# Designing a minibinder for archaeal TATA-box-binding protein

Target sequence: MDIPLEKMAMSLVNTEYNPEQFPGLVLRLKHIGITALVFSSGKLVCTGAKSAEMVKVGVKEILKELKKIGLTTKKEPEITIQNMVASGNIHMKLNLNKLAFKLPNAEYAPETFPGLVYKVPDSHITFLLFGTGRIVCTGAKNEKEVEEAVKDLKKKIQEVIK

Starting binder sequence: QSIFHKANILIGATLAITFHDHFNGEEDSITVIYGPFSKEEIAQLIEYAIILLEKLIEKVPDDPEEVEFLEQLKQFLKKQLKELENQ

Predicted complex (target, then binder):
């Protein structure tokens, strides 16, 4: 699918399209706090949702607007979730070396990547933990997986720092 | 597991962190990447994220820990972009 980003930029408010700097279009859905990066191929990055349900709302609104201006005919766009990333903060500094020692399936090589990479056993979910207390859950396919994985992770972190 | 597979996970997460921080600030949020993105599209996302990281570093008031964190993400992405160009 080839989305005419210039037509989008002229038809919608709250867009930024400067292809000399970035070939995608930035679309702000201000009423739900979501920002979308839209590529002419139809691929999307959606950020800013306060819940996984709001991500779905934002995507539906974007697809609906694309349909109105003739960018999809009668066929659903062929896009799939490649990655769902939930960002959070536990508001305490973390000793990543200690966590890497205590957590199975954890890697921490700060020369290569500043976060501790924890692969959840028997799961496609990976957590990134940073010394500042930032945590990132990636690889989840839906919001229920994110919620359950974060809950379990917090328990494991509390056990390590006891 | 292959280095390429692990690198894709880290690239995706770093892009999400960058876009989250630039567009949303400190509030918790969810980023979803709807692909599959081509190699060229991944490179374009990385290039854009590097620009956004430079802007974030300029906006951070005297907070050397945050500056160092953002610089580490930027250097990681620069390395990944160079590796993509060499494929």
């Amino acid at each position: 699918m080839d989305i005419p980003l210039e037509k989008m930029a002229m038809s919608l408010v709250n867009t930024e399209y400067n292809p000399e700097q970035f070939p995608g279009l930035v679309l702000r859905l201000k009423h739900i706090g979501i920002t979308a990066l839209v590529f002419s191929s139809g691929k999307l990055v959606c950020t800013g949702a306060k819940s996984a349900e709001m991500v779905k709302v934002g995507v539906k609104e974007i697809l609906k607007e694309l349909k109105k201006i003739g960018l999809t005919t009668k066929k659903e766009p062929e896009i799939t979730i490649q990655n769902m990333v939930a960002s959070g903060n536990i508001h305490m500094k973390l000793n990543l070396n200690k966590l890497a020692f205590k957590l199975p399936n954890a890697e921490y090589a700060p020369e290569t990547f500043p976060g501790l990479v924890y692969k959840v056993p028997d799961s496609h979910i990976t957590f990134l933990l940073f010394g500042t207390g930032r945590i990132v859950c990636t690889g989840a396919k839906n919001e229920k997986e994110v919620e359950e994985a974060v809950k379990d992770l917090k328990k494991k972190i509390q056990e390590v720092i006891k | 597991q292959s280095i390429f597979h692990k690198a894709n996970i880290l690239i995706g997460a770093t892009l999400a962190i960058t876009f989250h921080d630039h567009f949303n600030g400190e509030e918790d949020s969810i980023t979803v990447i709807y692909g599959p993105f081509s190699k060229e599209e991944i490179a374009q996302l990385i290039e854009y994220a590097i620009i956004l990281l430079e802007k974030l570093i300029e906006k951070v008031p005297d907070d050397p820990e945050e500056v160092e964190f953002l610089e580490q993400l930027k250097q990681f992405l620069k390395k990944q972009l160079k590796e993509l160009e060499n494929q």

All structures and binding effects described here are computed, and none has been measured.

## Candidate 1

Q: What happens with F23->T/G35->D, in the binder's first helix and the loop after its strand?

A: Predicted affinity falls sharply, and the starting design remains the incumbent. The candidate cannot be placed reliably on the target. F23 originally lies against target V26, R28, T35, L37 and T47, while G35 shares a backbone hydrogen bond with target T80. Threonine may be too small for that patch, or aspartate may strain a loop suited to glycine.

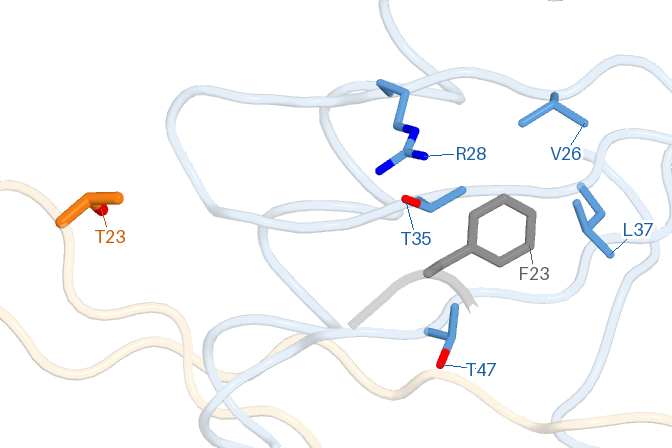
F23->T, laid onto the earlier design's pose, near target V26, R28, T35, L37 and T47, with the old side chain gray, the new one orange and target residues blue. The close-ups each come from a single predicted structure, whose polar contacts are dashed; the text counts only contacts that most of the models share.

## Candidate 2

Q: How does V32->Y, in the binder's strand, fare?

A: It is predicted to be harmless but no improvement, so the incumbent stays. Tyrosine keeps valine's backbone bond to target C46 and its contacts with V55, I81 and M84. It also reaches target A49, S51 and A52, hydrogen-bonding to the A52 backbone. Binder I30 and Y34 lose touch with target S51 and V59 respectively, which may offset the gain.

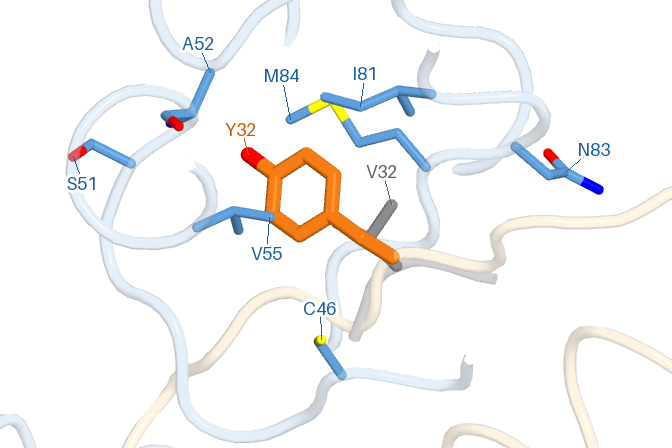
V32->Y among target C46, S51, A52, V55, I81 and M84.

## Candidate 3

Q: What comes of D28->E/F69->L, in the loop before the strand and in the third helix?

A: The predicted effect is positive, and this pair becomes the incumbent. Position 28 trades contact with target G88 for a backbone hydrogen bond to K50. L69 stays against target F130, leaves R134, and meets P114 and T132. Flexible leucine may fit this largely nonpolar spot better than a rigid ring, though either edit could account for the gain.

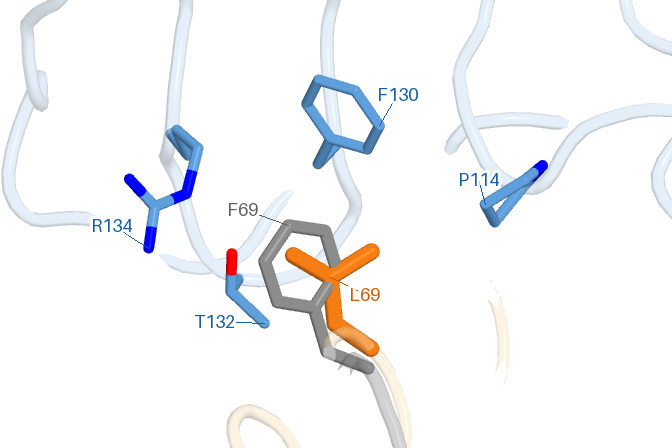
F69->L beside target P114, F130, T132 and R134.

## Candidate 4

Q: What follows from F23->L/I30->V/V32->L, in the first helix and strand?

A: The candidate ranks far lower and is dropped. No dependable binding arrangement emerges, so there are no new contacts to read. The edits remove the F23 ring, shorten the side chain touching target S51 and A86, and enlarge the one facing V55, I81 and M84. All preserve hydrophobic character, which suggests that shape matters too.

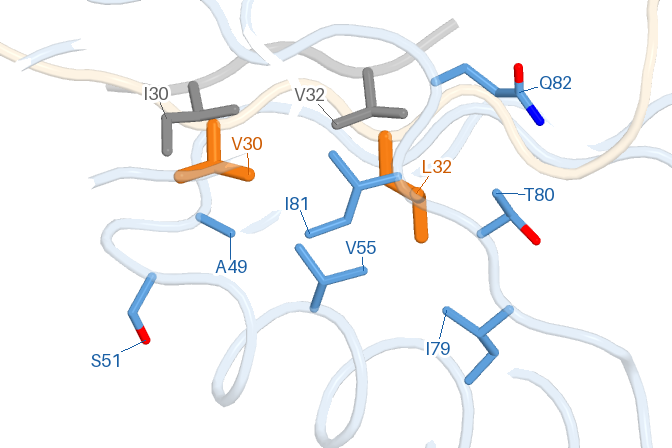
I30->V/V32->L near target A49, S51, V55 and I81.

## Candidate 5

Q: How does the strand respond to S29->A/V32->K/Y34->M?

A: Predicted affinity falls, leaving the incumbent in place. A29 keeps serine's contacts. K32 brings a charge beside nonpolar target V55, I81 and M84 without forming a salt bridge. M34 retains tyrosine's contacts with target L44, V59 and I79 but loses C46, V55 and I81, and binder I33 loses its backbone bond to target Q82. An unpaired charge and thinner packing are both plausible costs.

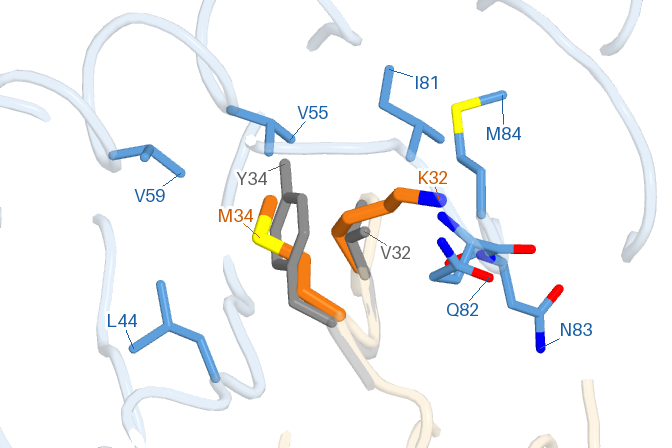
V32->K/Y34->M near target L44, V55, V59, I81 and M84.

## Candidate 6

Q: What does H20->A do in the first helix?

A: It is predicted to be helpful and joins the incumbent. Histidine rests against target S87, whereas alanine only grazes S87 and T47. Binder S29 gains hydrogen bonds to target G48 and S87, although binder N24 loses its bond to target T47. Removing bulk may let the strand settle, and alanine also favors helices.

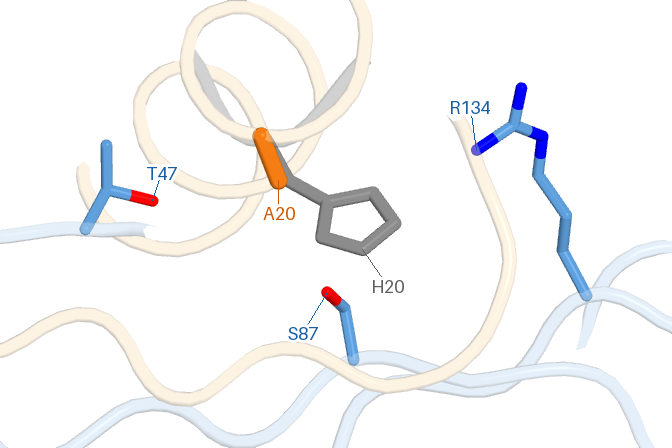
H20->A near target T47, S87 and R134.

## Candidate 7

Q: What is the effect of E41->D in the second helix?

A: The predicted effect is negative, and E41 stays. Glutamate touches target F39 and hydrogen-bonds to S41. Aspartate gives up both for a salt bridge with target K43. The charge is unchanged, so glutamate's extra reach, or its greater preference for helices, probably matters more than that ion pair.

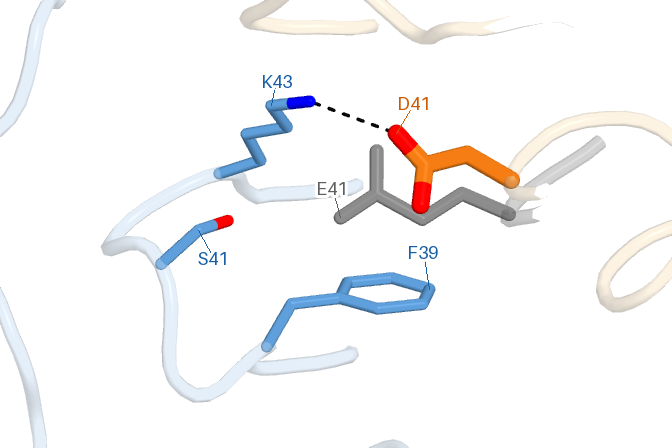
E41->D beside target F39, S41 and K43.

## Candidate 8

Q: How does K6->F/S29->W, in the first helix and strand, compare?

A: It is inferior by the score and is set aside. F6 loses lysine's salt bridge with target E107 and makes little contact in return. W29 leans on target G48 and K50 and keeps the backbone pairing with S87, but loses serine's other hydrogen bonds to G48 and S87. Both rings displace polar interactions, and either could be responsible.

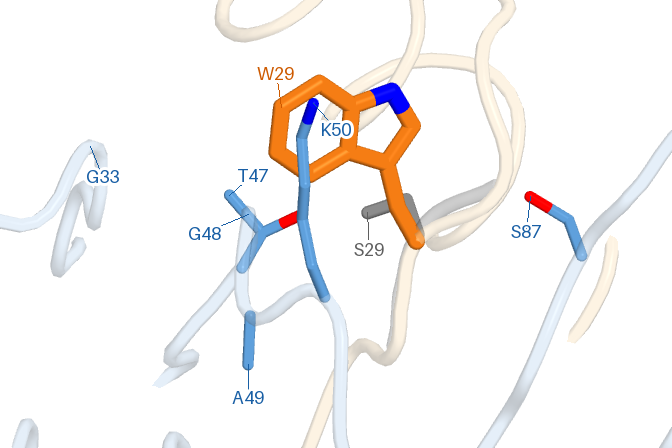
S29->W near target G48, A49, K50 and S87.

## Candidate 9

Q: What results from L45->V/Y48->K in the second helix?

A: Predicted affinity falls steeply, so neither edit is kept. L45 spans target F22, F39 and V45, while valine reaches only F39. K48 still touches target F22 and forms a salt bridge with E16, but loses tyrosine's contact with L37. The new ion pair apparently cannot make up for leaving this hydrophobic surface less covered.

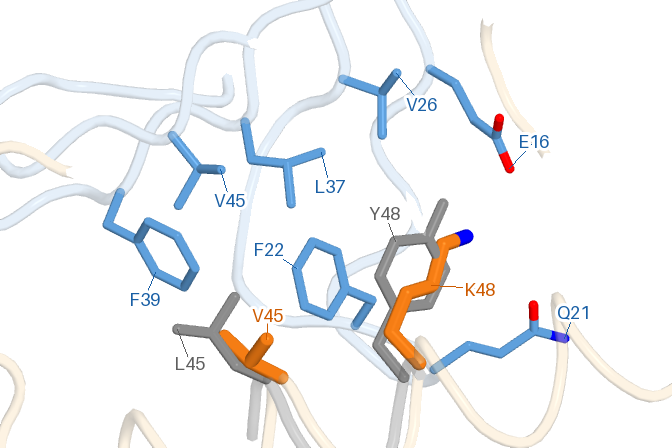
L45->V/Y48->K near target E16, F22, L37, F39 and V45.

## Candidate 10

Q: Where does F23->L/V32->Y/P36->N rank, with edits in the first helix, the strand and the following loop?

A: It ranks lower, and the incumbent holds. Y32 again reaches target A52, and N36 preserves proline's backbone bond to target K43. L23 keeps a backbone bond to target R28 and contact with T35 and L37, but loses side-chain contact with V26, R28 and T47. Since V32->Y was neutral earlier, the missing ring is a likely cause, though removing proline may also loosen the loop.

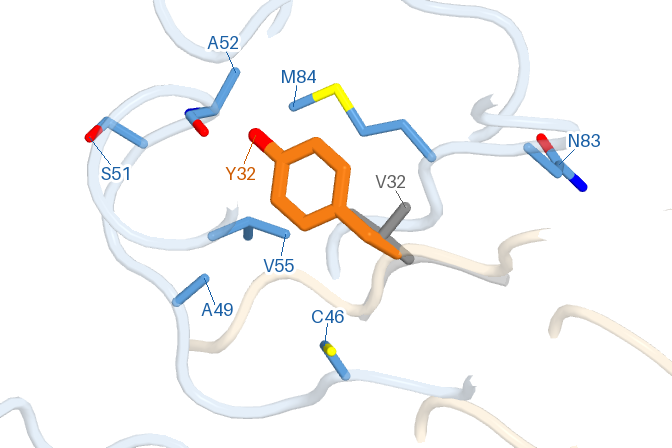
V32->Y among target C46, A49, S51, A52, V55 and M84.

## Candidate 11

Q: What happens with V32->Y/I33->F/Y34->L, all in the strand?

A: The candidate is superior by the score and becomes the incumbent. Y32 adds its contacts with target A49, S51 and A52. F33 keeps isoleucine's backbone bonds to target Q82 and N83 and also covers V45 and V85. L34 retains target L44, V55 and I81 while giving up C46, V59 and I79. Alternate strand residues point the same way, so a smaller residue at 34 may complement a larger one at 32. The added coverage from F33 could equally explain the gain.

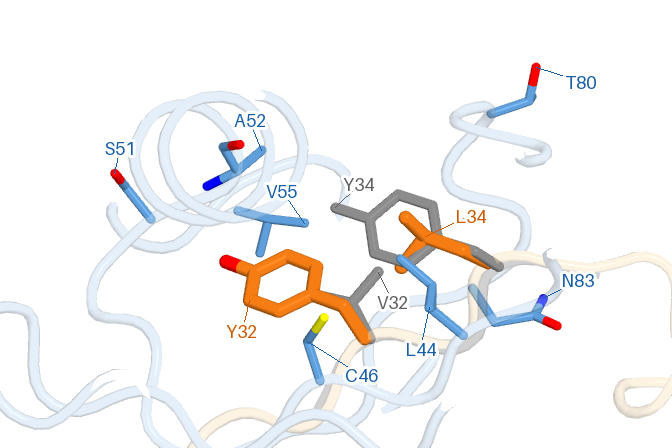
V32->Y/Y34->L near target L44, C46, S51, A52 and V55.

## Candidate 12

Q: How does the second helix take E41->F/L45->Y?

A: The predicted effect is strongly negative, and the pair is discarded. F41 touches target S41 and K43 but loses glutamate's S41 hydrogen bond and F39 contact. Y45 keeps target F39 and V45 but misses F22. Binder F37 also loses contact with target F39, L44 and V45, suggesting that the added rings crowd it out.

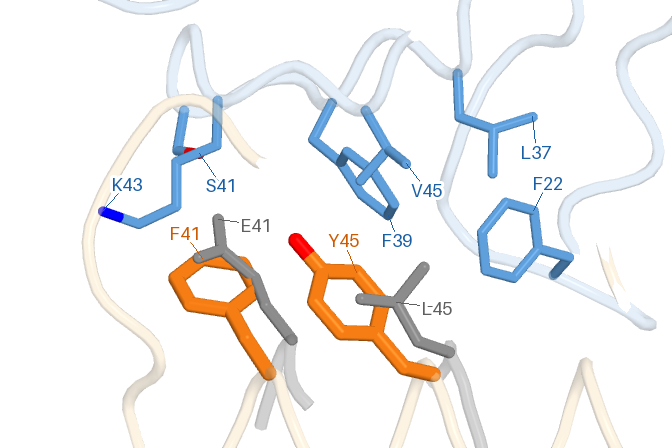
E41->F/L45->Y near target F22, F39, S41, K43 and V45.

## Candidate 13

Q: What does L10->I do in the first helix?

A: Predicted affinity is essentially unchanged, and L10 stays. Isoleucine keeps target F113 and exchanges L128 for V117, while binder A13 picks up target L128. This nonpolar patch seems to accept either shape.

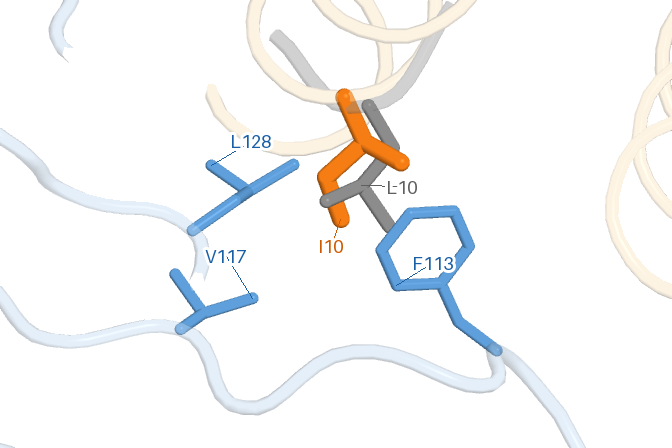
L10->I beside target F113, V117 and L128.

## Candidate 14

Q: What comes of K6->A/I17->L, also in the first helix?

A: The candidate ranks about level with the incumbent, which is retained. A6 loses the salt bridge with target E107. L17 keeps isoleucine's contacts with target F130 and V136 and adds R134. Either the salt bridge is worth little or the added packing compensates for it.

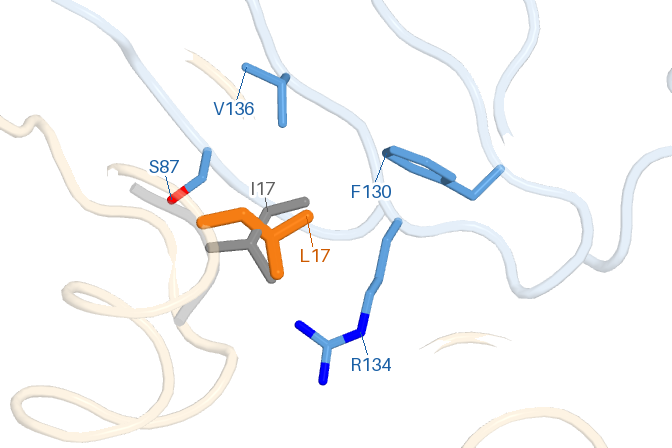
I17->L near target F130, R134 and V136.

## Candidate 15

Q: How does Y32->V/F33->Y fare in the strand?

A: It is predicted to be very harmful and is rejected. V32 gives up target A49, S51 and A52, including the hydrogen bond. Y33 touches the same residues as phenylalanine, with no new bond for its hydroxyl. Valine served earlier alongside binder Y34, so pairing it with the smaller L34 may leave a gap. Burying the hydroxyl near target V45 and V85 could also be costly.

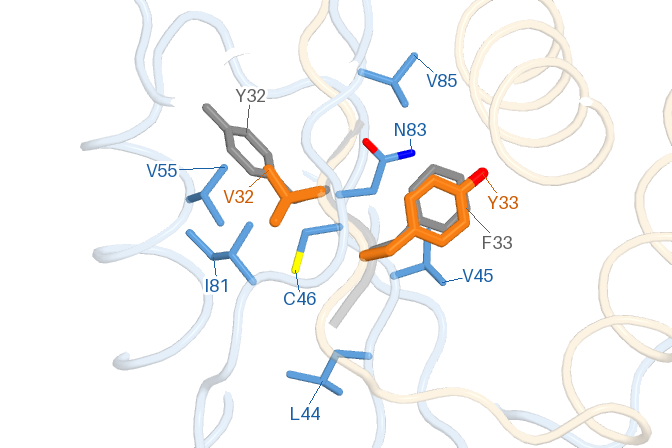
Y32->V/F33->Y near target V45, C46, V55, I81, N83 and V85.

## Candidate 16

Q: What is the effect of I9->E/L10->I/F23->L in the first helix?

A: Predicted affinity falls, and the incumbent stands. Where I9 only brushes the target, E9 forms a salt bridge with target K119 and a hydrogen bond to T126. I10 keeps target F113 but loses L128, L23 loses target V26, and binder K6 loses its salt bridge. L10->I alone was neutral, so suspicion falls on the missing ring or on E9, whose charge may be costly to bury.

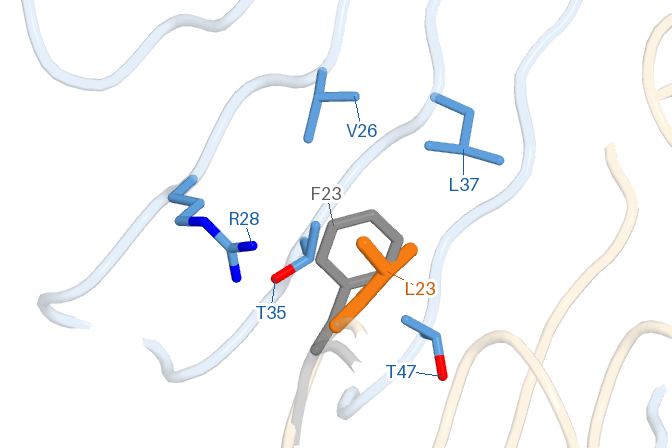
F23->L beside target V26, R28, T35, L37 and T47.

## What this target wants

The best design is candidate 11, which carries H20->A/D28->E/V32->Y/I33->F/Y34->L/F69->L and ranks far higher than the start, with a confidently predicted interface.

Final binder sequence: QSIFHKANILIGATLAITFADHFNGEEESITYFLGPFSKEEIAQLIEYAIILLEKLIEKVPDDPEEVELLEQLKQFLKKQLKELENQ

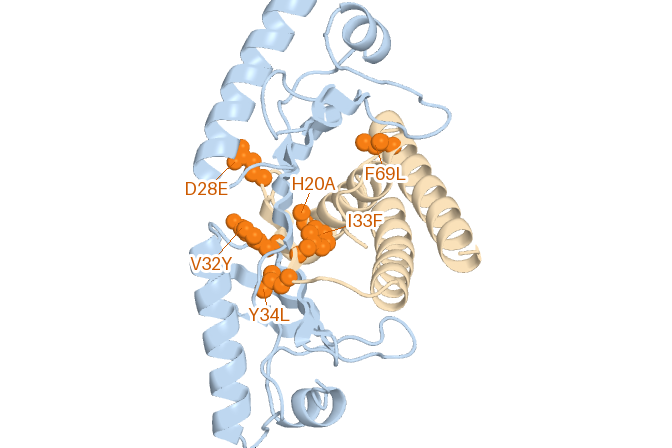
The final complex, with the target pale blue, the binder pale orange and side chains that differ from the start as orange spheres.

The predictions favor a binder strand, residues 29 to 34, whose backbone pairs with the target on both sides, along L44 to G48 and Q82 to S87. Its preferred side chains work as a set: tyrosine at 32 reaching target A52, phenylalanine at 33 over target V45 and V85, and leucine at 34.

In the first helix, they favor a small residue at 20 and phenylalanine at 23, although F23 was never replaced on its own. Positions 10 and 17 appear to accept leucine or isoleucine. In the second helix, glutamate at 41 suits target S41, while L45 and Y48 join F37 in covering the hydrophobic surface around target F22, L37, F39 and V45. Leucine at 69, introduced with E28, sits against target P114 and F130.

The predictions argue against shrinking the hydrophobic side chains at 23, 45 and 48, putting lysine at 32, or crowding 41 and 45 with rings. They also disfavor trading close packing or a hydrogen bond for a new salt bridge.